# Designing an antibody against 7,8-dihydroneopterin aldolase

Our target is 7,8-dihydroneopterin aldolase: MDKIILRNVKVKTIIGTLPEERTEKQQLKVNVELSLHLKAAGESDDLRDSVDYSEIERRIVELGHSSSFNLVERFAEEVAKICLGYKRITRAVVSVDKPDALKNSKSVAVVIERSGT

Our starting Fv, with each chain numbered sequentially, is: VH: DVQLQESGPSLVKPSQTLSLTCSVTGDSITDDFWSWIRKFPGNRLEYMGYVSNSGRTNYNPSLKSRISITRDTSKNQYYLDLNSVTTEDTATYYCANSAGEYWGQGTLVTVSA VL: DIVLTQSPATLSVTPGNSVSLSCRASQSVGSFLHWYQQKSHESPRLLIKAANELASGIPSRFSGSGSGTDFTLSINSVETEDFGMYFCQQRIRSQDTFGGGTKLEIK

Co-folded model of the target and the binder:
Amino acid sequence: MDKIILRNVKVKTIIGTLPEERTEKQQLKVNVELSLHLKAAGESDDLRDSVDYSEIERRIVELGHSSSFNLVERFAEEVAKICLGYKRITRAVVSVDKPDALKNSKSVAVVIERSGT
Amino acid sequence: DVQLQESGPSLVKPSQTLSLTCSVTGDSITDDFWSWIRKFPGNRLEYMGYVSNSGRTNYNPSLKSRISITRDTSKNQYYLDLNSVTTEDTATYYCANSAGEYWGQGTLVTVSA
Amino acid sequence: DIVLTQSPATLSVTPGNSVSLSCRASQSVGSFLHWYQQKSHESPRLLIKAANELASGIPSRFSGSGSGTDFTLSINSVETEDFGMYFCQQRIRSQDTFGGGTKLEIK
Repeated sequence: MDKIILRNVKVKTIIGTLPEERTEKQQLKVNVELSLHLKAAGESDDLRDSVDYSEIERRIVELGHSSSFNLVERFAEEVAKICLGYKRITRAVVSVDKPDALKNSKSVAVVIERSGT
Repeated sequence: DVQLQESGPSLVKPSQTLSLTCSVTGDSITDDFWSWIRKFPGNRLEYMGYVSNSGRTNYNPSLKSRISITRDTSKNQYYLDLNSVTTEDTATYYCANSAGEYWGQGTLVTVSA
Repeated sequence: DIVLTQSPATLSVTPGNSVSLSCRASQSVGSFLHWYQQKSHESPRLLIKAANELASGIPSRFSGSGSGTDFTLSINSVETEDFGMYFCQQRIRSQDTFGGGTKLEIK
């Protein structure tokens, strides 16, 4: 299945349940794997046959600016909803990496997979 | 149902700017790509350009120095500005979604001294 | 620019007969060729998208075929409401062009 991959989208947002997390933004790293058919766009060289991935990046960043979710899982769900709002996208794999969330680990990441209807 | 309606002046003098509005109802302009097309006397159609669902534009290269397509998402309208018109710009102007599924009724614009 | 040449310029037909309209591209457009009908004093109406896909609400007597440079619009058993202009359009690299049209008229 053809894919568009957004790697390491940097998002500053209020995230987490600790008191200090409710008042200071943390940076999340978001990776998105979008499944769609790309042959038409590759042959036509026309944006009308593809997806504007810079718009998707912008909407992910804006989600971080406009939200203050408690759980990384919730943030990931909203990213998946953004991606699947584009009818050409049939599946989205969303990884949200929260660095320094654990004492003995570099980071923790939540990975979800959602399909369009 | 999606409906489009062109509005603007029917007569424009040479060297002026032709400005048209397309009012869209039944859908949000942020959900599609929107185009302007014109039909010259003699039944020749010319694609002018589009504005994308995110506001990006693409223009016919032959018009690129004179054309601007913009939108106002709060009014659900998009616009055509064509600068420095000549009598050769006399045509019926249509707004349409880029897939060609929905068209306005067309508006005849005559460029004459 | 990709030039689309439609032939014939005018096609006279008796209702009930079948016809085919031609569109030839100066270079390959793959399957990115679309067909429209335009009757007098009306806006264009999408008939066929992507060479052979019938547009929503279009009667099954219309069909399209072809790829690359040679395309055909077919109308089985022409009805009186089918008379008017037919245009092809290509949509490559956002540099769309239209053919010059075929006028379908009553014989």

Every structure here, and every gain or loss in binding, is computed rather than measured.

## Around target Asp46 and Arg48

We begin with heavy F33Y + light R93S + light S94G, a variant predicted to bind less tightly than its parent, meaning the best design so far. In the parent, heavy Phe33 rests against target Leu47 and Arg48, while light Arg93 and Ser94 hydrogen-bond to target Ser44 and Asp46, respectively. Glycine removes a hydroxyl and may loosen that loop, but the variant has no reliable pose to check.

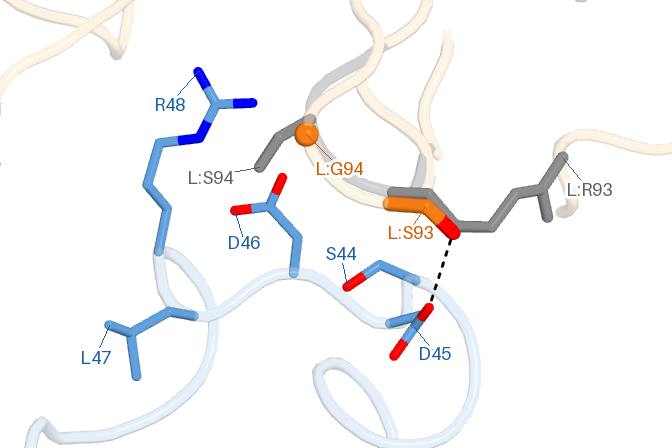
Light R93S + S94G beside target Ser44 to Arg48, with old side chains gray, new ones orange and target residues blue. These views use one predicted model apiece and draw its polar contacts as dashes; a bond that most other predictions lack is treated as absent in the text.

With heavy S54V + light I92V, computed affinity declines. Heavy Ser54 hydrogen-bonds to target Asp52, and light Ile92 leans on target Ser44. Valine lacks serine's hydroxyl and isoleucine's reach, so either loss could matter, though the new contacts are uncertain.

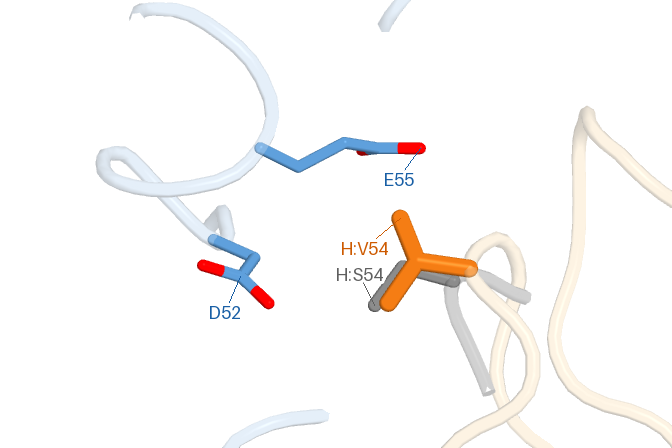
Heavy S54V beside target Asp52 and Glu55.

In this model, light F32I + D96R appears to leave the antibody worse at binding. Light Phe32 covers target Ala40, Glu43 and Ser44, and light Asp96 forms a salt bridge with target Arg48. We cannot place the variant confidently, but facing one arginine with another plausibly turns attraction into repulsion.

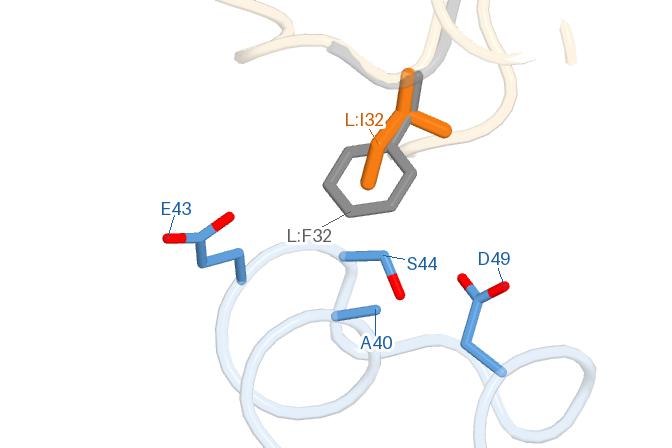
Light F32I, laid onto the parent's pose, near target Ala40, Glu43 and Ser44.

Owing to heavy F33D + Y50L, the predicted complex weakens. Both original rings lie against target Arg48, and aromatic faces suit arginine's flat, charged end. Removing them may strip that support, although no dependable structure confirms it.

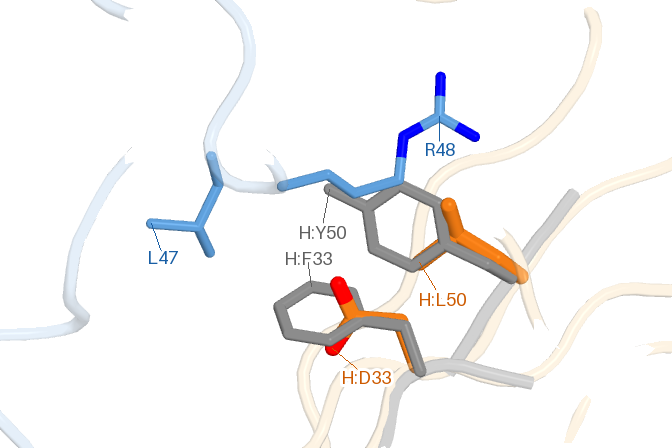
Heavy F33D + Y50L, laid onto the parent's pose, beside target Leu47 and Arg48.

The swaps heavy F33Y + light S94H reduce predicted affinity. Tyrosine keeps a ring available for target Arg48, while histidine replaces the small serine bonded to target Asp46. With the new geometry unresolved, we cannot apportion the loss.

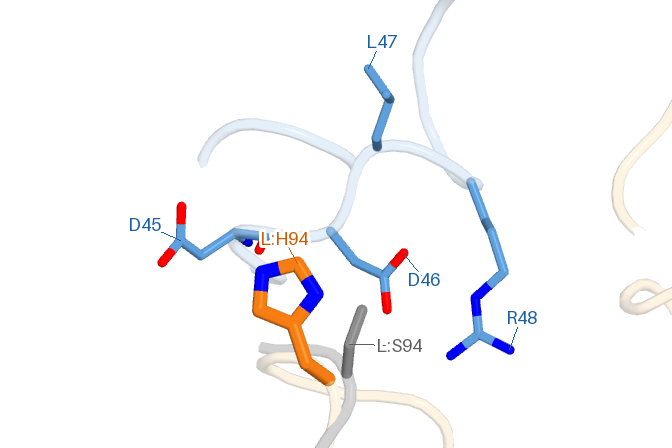
Light S94H beside target Asp45 to Arg48.

Next comes heavy F33V + light S94Y, and modelled binding worsens. We lose the ring beside target Leu47 and Arg48 and add one where serine meets target Asp46. Lost packing or crowding might be responsible, but the pose is too uncertain to say.

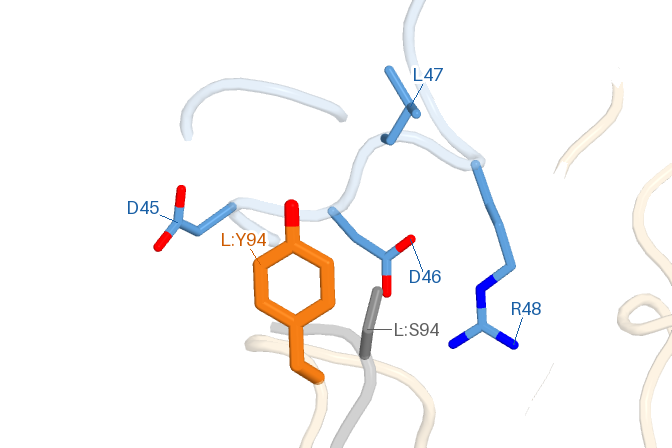
Light S94Y, laid onto the parent's pose, near target Asp45 to Arg48.

## The CDR3 loops and their neighbours

The heavy S98A + light I92M + light R93N variant is expected to bind less tightly. In the parent, heavy Ser98 only grazes target Arg48, while the light pair lies along target Ser44 and Asp45. No trustworthy new contacts emerge to explain the decline.

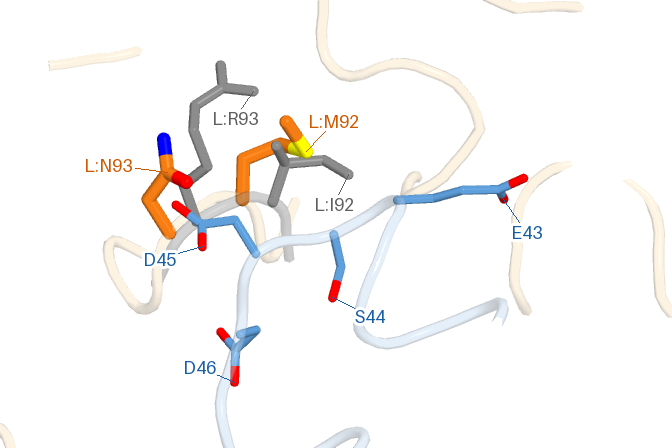
Light I92M + R93N beside target Glu43 to Asp46.

For heavy S98W + light R93Q, calculated affinity falls. Tryptophan adds considerable bulk near target Arg48, and glutamine removes a positive charge beside target Asp45. Either could hurt, but without a settled pose that remains conjecture.

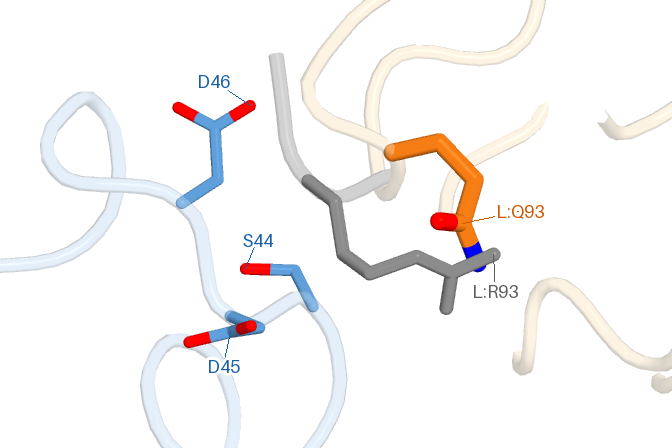
Light R93Q, laid onto the parent's pose, near target Ser44, Asp45 and Asp46.

Heavy S54R + light F32W appears, in the model, to make a poorer binder. Both swaps enlarge contact residues: the serine bonded to target Asp52 and the ring over target Ala40, Glu43 and Ser44. Arginine might seem suited to an acidic patch, but we get no convincing placement, and the cause stays open.

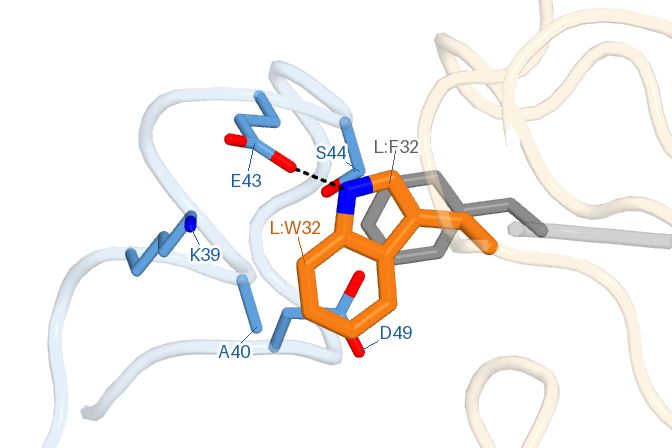
Light F32W near target Ala40, Glu43 and Ser44.

With heavy I29W + light R91H, the predicted complex strengthens. Light Arg91 sits close to target Arg48, positive against positive. Histidine instead nestles against target Asp46 and Asp49 and hydrogen-bonds to the latter. Heavy Trp29 reaches target Gly85, where isoleucine has no steady contact. Relieved repulsion and added packing may both contribute.

Elsewhere, heavy Tyr47 and Ser52 gain hydrogen bonds to target Arg48 and Asp52, respectively. This variant replaces the starting design as our parent.

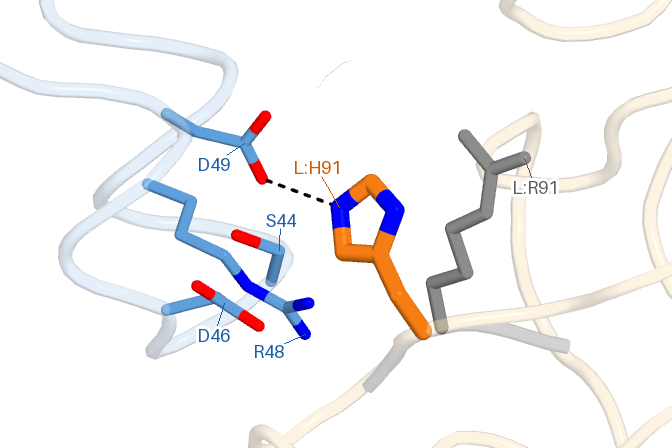
Light R91H among target Ser44, Asp46, Arg48 and Asp49.

## The CDR-H1 and CDR-H2 loops

The pair heavy F33Y + S54Y enhances predicted affinity. Heavy Tyr33 stays against target Arg48 but leaves Leu47. Heavy Tyr54 gives up serine's bond to target Asp52, lies along target Glu55 and Arg59, and hydrogen-bonds to Arg59 and, through its backbone, Arg58. A long ring with a polar tip plausibly suits these long, charged side chains.

Nearby, heavy Thr30 and Asp31 gain bonds to the target backbone at Gly85 and Lys87, though heavy Ser52 loses its bond to target Asp52. We carry both swaps forward.

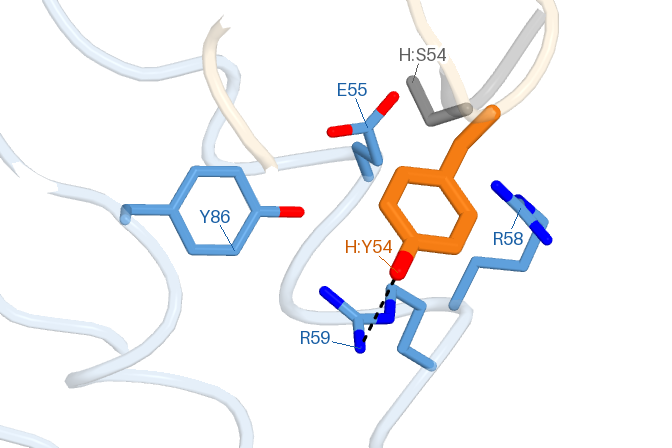
Heavy S54Y, with the old binder laid onto the new pose, near target Glu55, Arg58 and Arg59.

Now consider heavy Y54S + light R93N: computed binding worsens sharply. Serine still touches target Glu55 but loses Arg58 and Arg59. Asparagine keeps the backbone bond to target Ser44 but loses Asp45. Heavy Asp31 also sheds contacts with target Lys87 and Arg88. The shorter side chains probably lack the reach, and we keep the parent.

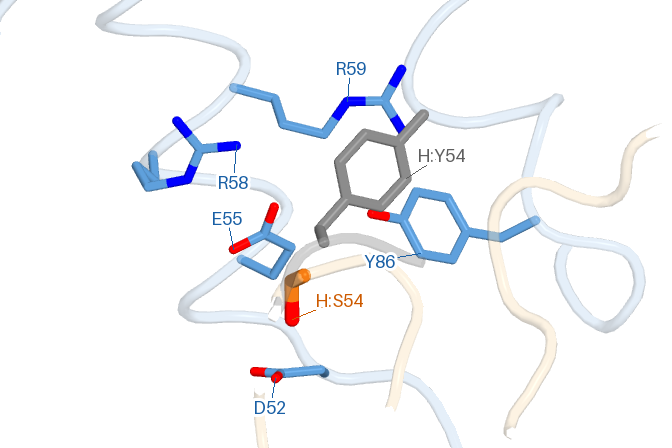
Heavy Y54S near target Glu55, Arg58 and Arg59.

The heavy D31N + Y54S variant is predicted to bind far less tightly. Heavy Asp31 accepts hydrogen bonds from the target backbone at Lys87 and Arg88, which neutral asparagine may do less well. No reliable pose emerges. Both variants that restore heavy Ser54 fare badly, which suggests the tyrosine matters, although neither isolates it.

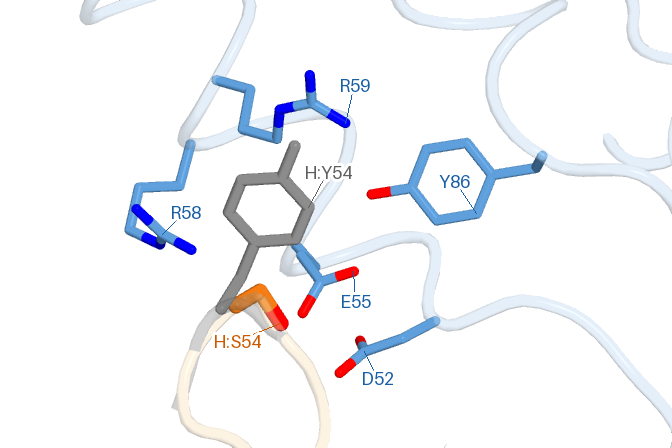
Heavy Y54S, laid onto the parent's pose, near target Glu55, Arg58 and Arg59.

As modelled, heavy Y33R + Y54M leaves the antibody much worse at binding. Arginine would bring a like charge toward target Arg48, and methionine has no hydroxyl to offer target Arg59. We infer both problems from the parent, since the variant's placement is uncertain.

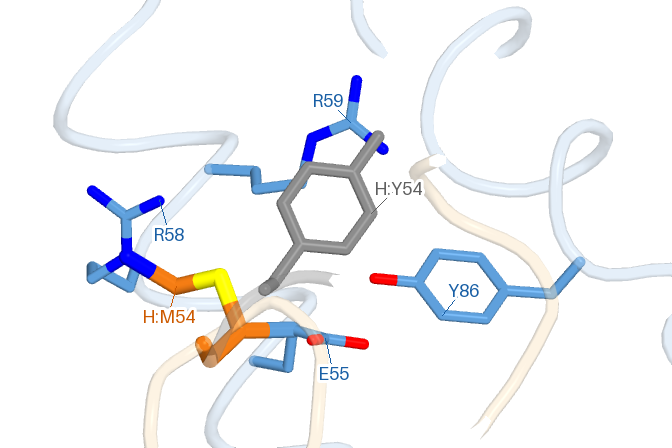
Heavy Y54M near target Glu55, Arg58, Arg59 and Tyr86.

## CDR-L1 and the heavy loops

Owing to heavy T30S + light G30R + light R93K, the computed complex grows stronger. Heavy Ser30 keeps contact with target Gly85 and Tyr86 and adds a hydrogen bond to Arg59. Where glycine has no steady partner, light Arg30 lies against target Glu43 and bonds to its backbone. Light Lys93 preserves the contacts with target Ser44 and Asp45. Positive charge probably suits this acidic stretch, but we cannot separate the contributions. All three swaps enter the parent.

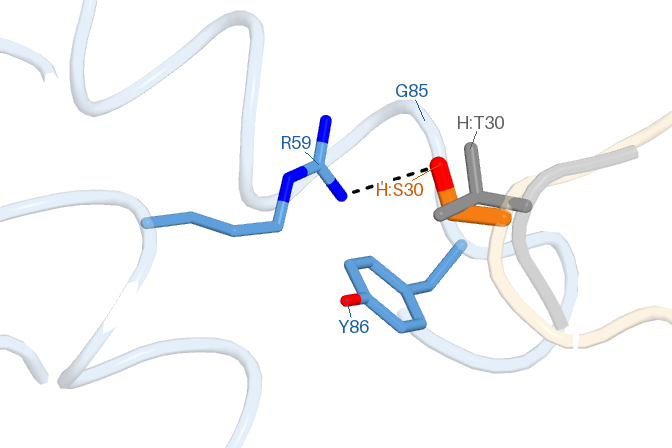
Heavy T30S beside target Arg59, Gly85 and Tyr86.

The swaps heavy D32T + light S31Y greatly reduce predicted affinity. Neither original residue steadily touches the target, nor does the new threonine. Light Tyr31 gains packing and a hydrogen bond with target Glu43, yet heavy Ser30 and Ser98 lose their bonds to target Arg59 and Arg48. A local gain, it seems, can come with costlier losses elsewhere.

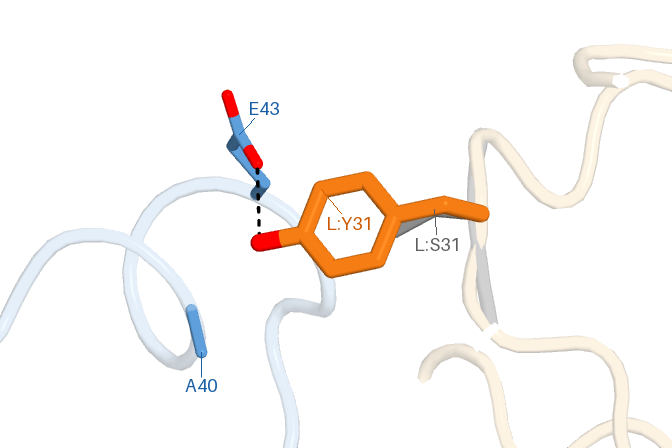
Light S31Y beside target Ala40 and Glu43.

We turn to heavy Y33M + R56I, and expected binding drops steeply. Methionine still meets target Arg48 and adds Leu47. Heavy Arg56 has a salt bridge to target Asp52 and a hydrogen bond to target Ser54, whereas isoleucine merely brushes Leu47 and Asp52. That lost polar anchoring is a likely contributor, though heavy Ser98 and light Arg30 also lose hydrogen bonds. The parent stands.

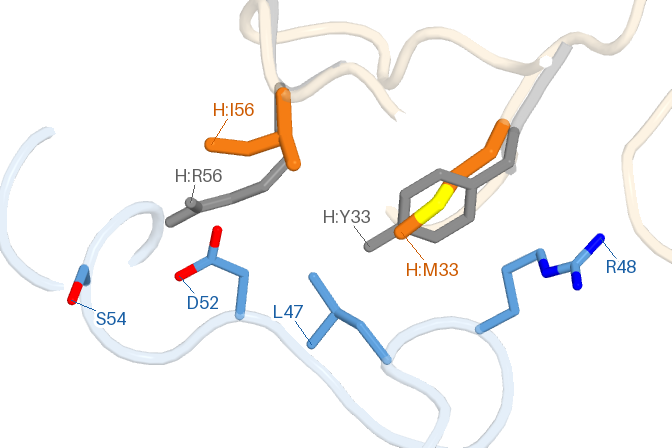
Heavy Y33M + R56I near target Leu47, Arg48, Asp52 and Ser54.

## The whole interface

Our best design carries heavy I29W + T30S + F33Y + S54Y and light G30R + R91H + R93K. It is predicted to bind far better than the start, with moderate confidence in its interface.

Its sequence is: VH: DVQLQESGPSLVKPSQTLSLTCSVTGDSWSDDYWSWIRKFPGNRLEYMGYVSNYGRTNYNPSLKSRISITRDTSKNQYYLDLNSVTTEDTATYYCANSAGEYWGQGTLVTVSA VL: DIVLTQSPATLSVTPGNSVSLSCRASQSVRSFLHWYQQKSHESPRLLIKAANELASGIPSRFSGSGSGTDFTLSINSVETEDFGMYFCQQHIKSQDTFGGGTKLEIK

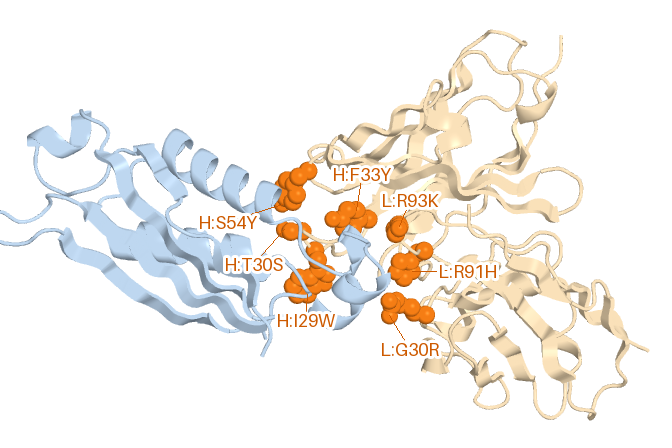
The final complex, with the target pale blue, the binder pale orange and side chains that differ from the start as orange spheres.

So what does this target want? Because the swaps come in groups, each preference is an inference. Around target Arg48, the predictions favor aromatic rings at heavy 33 and 50, hydrogen bonds from heavy Tyr47 and Ser98, and an acid at light 96. At light 91, they favor histidine over arginine.

Along target Glu43 to Asp46, they favor positive side chains at light 30 and 93, with light Phe32, Ile92 and Ser94 retained. From target Asp52 to Arg59, they favor arginine at heavy 56 and tyrosine at heavy 54. Against target Gly85 to Arg88, heavy Trp29 supplies packing while heavy Ser30 and Asp31 bond to the backbone.

The predictions discourage placing positive charge beside target Arg48, removing the rings around it, or trading the polar contacts at heavy 54 and 56 for purely hydrophobic side chains.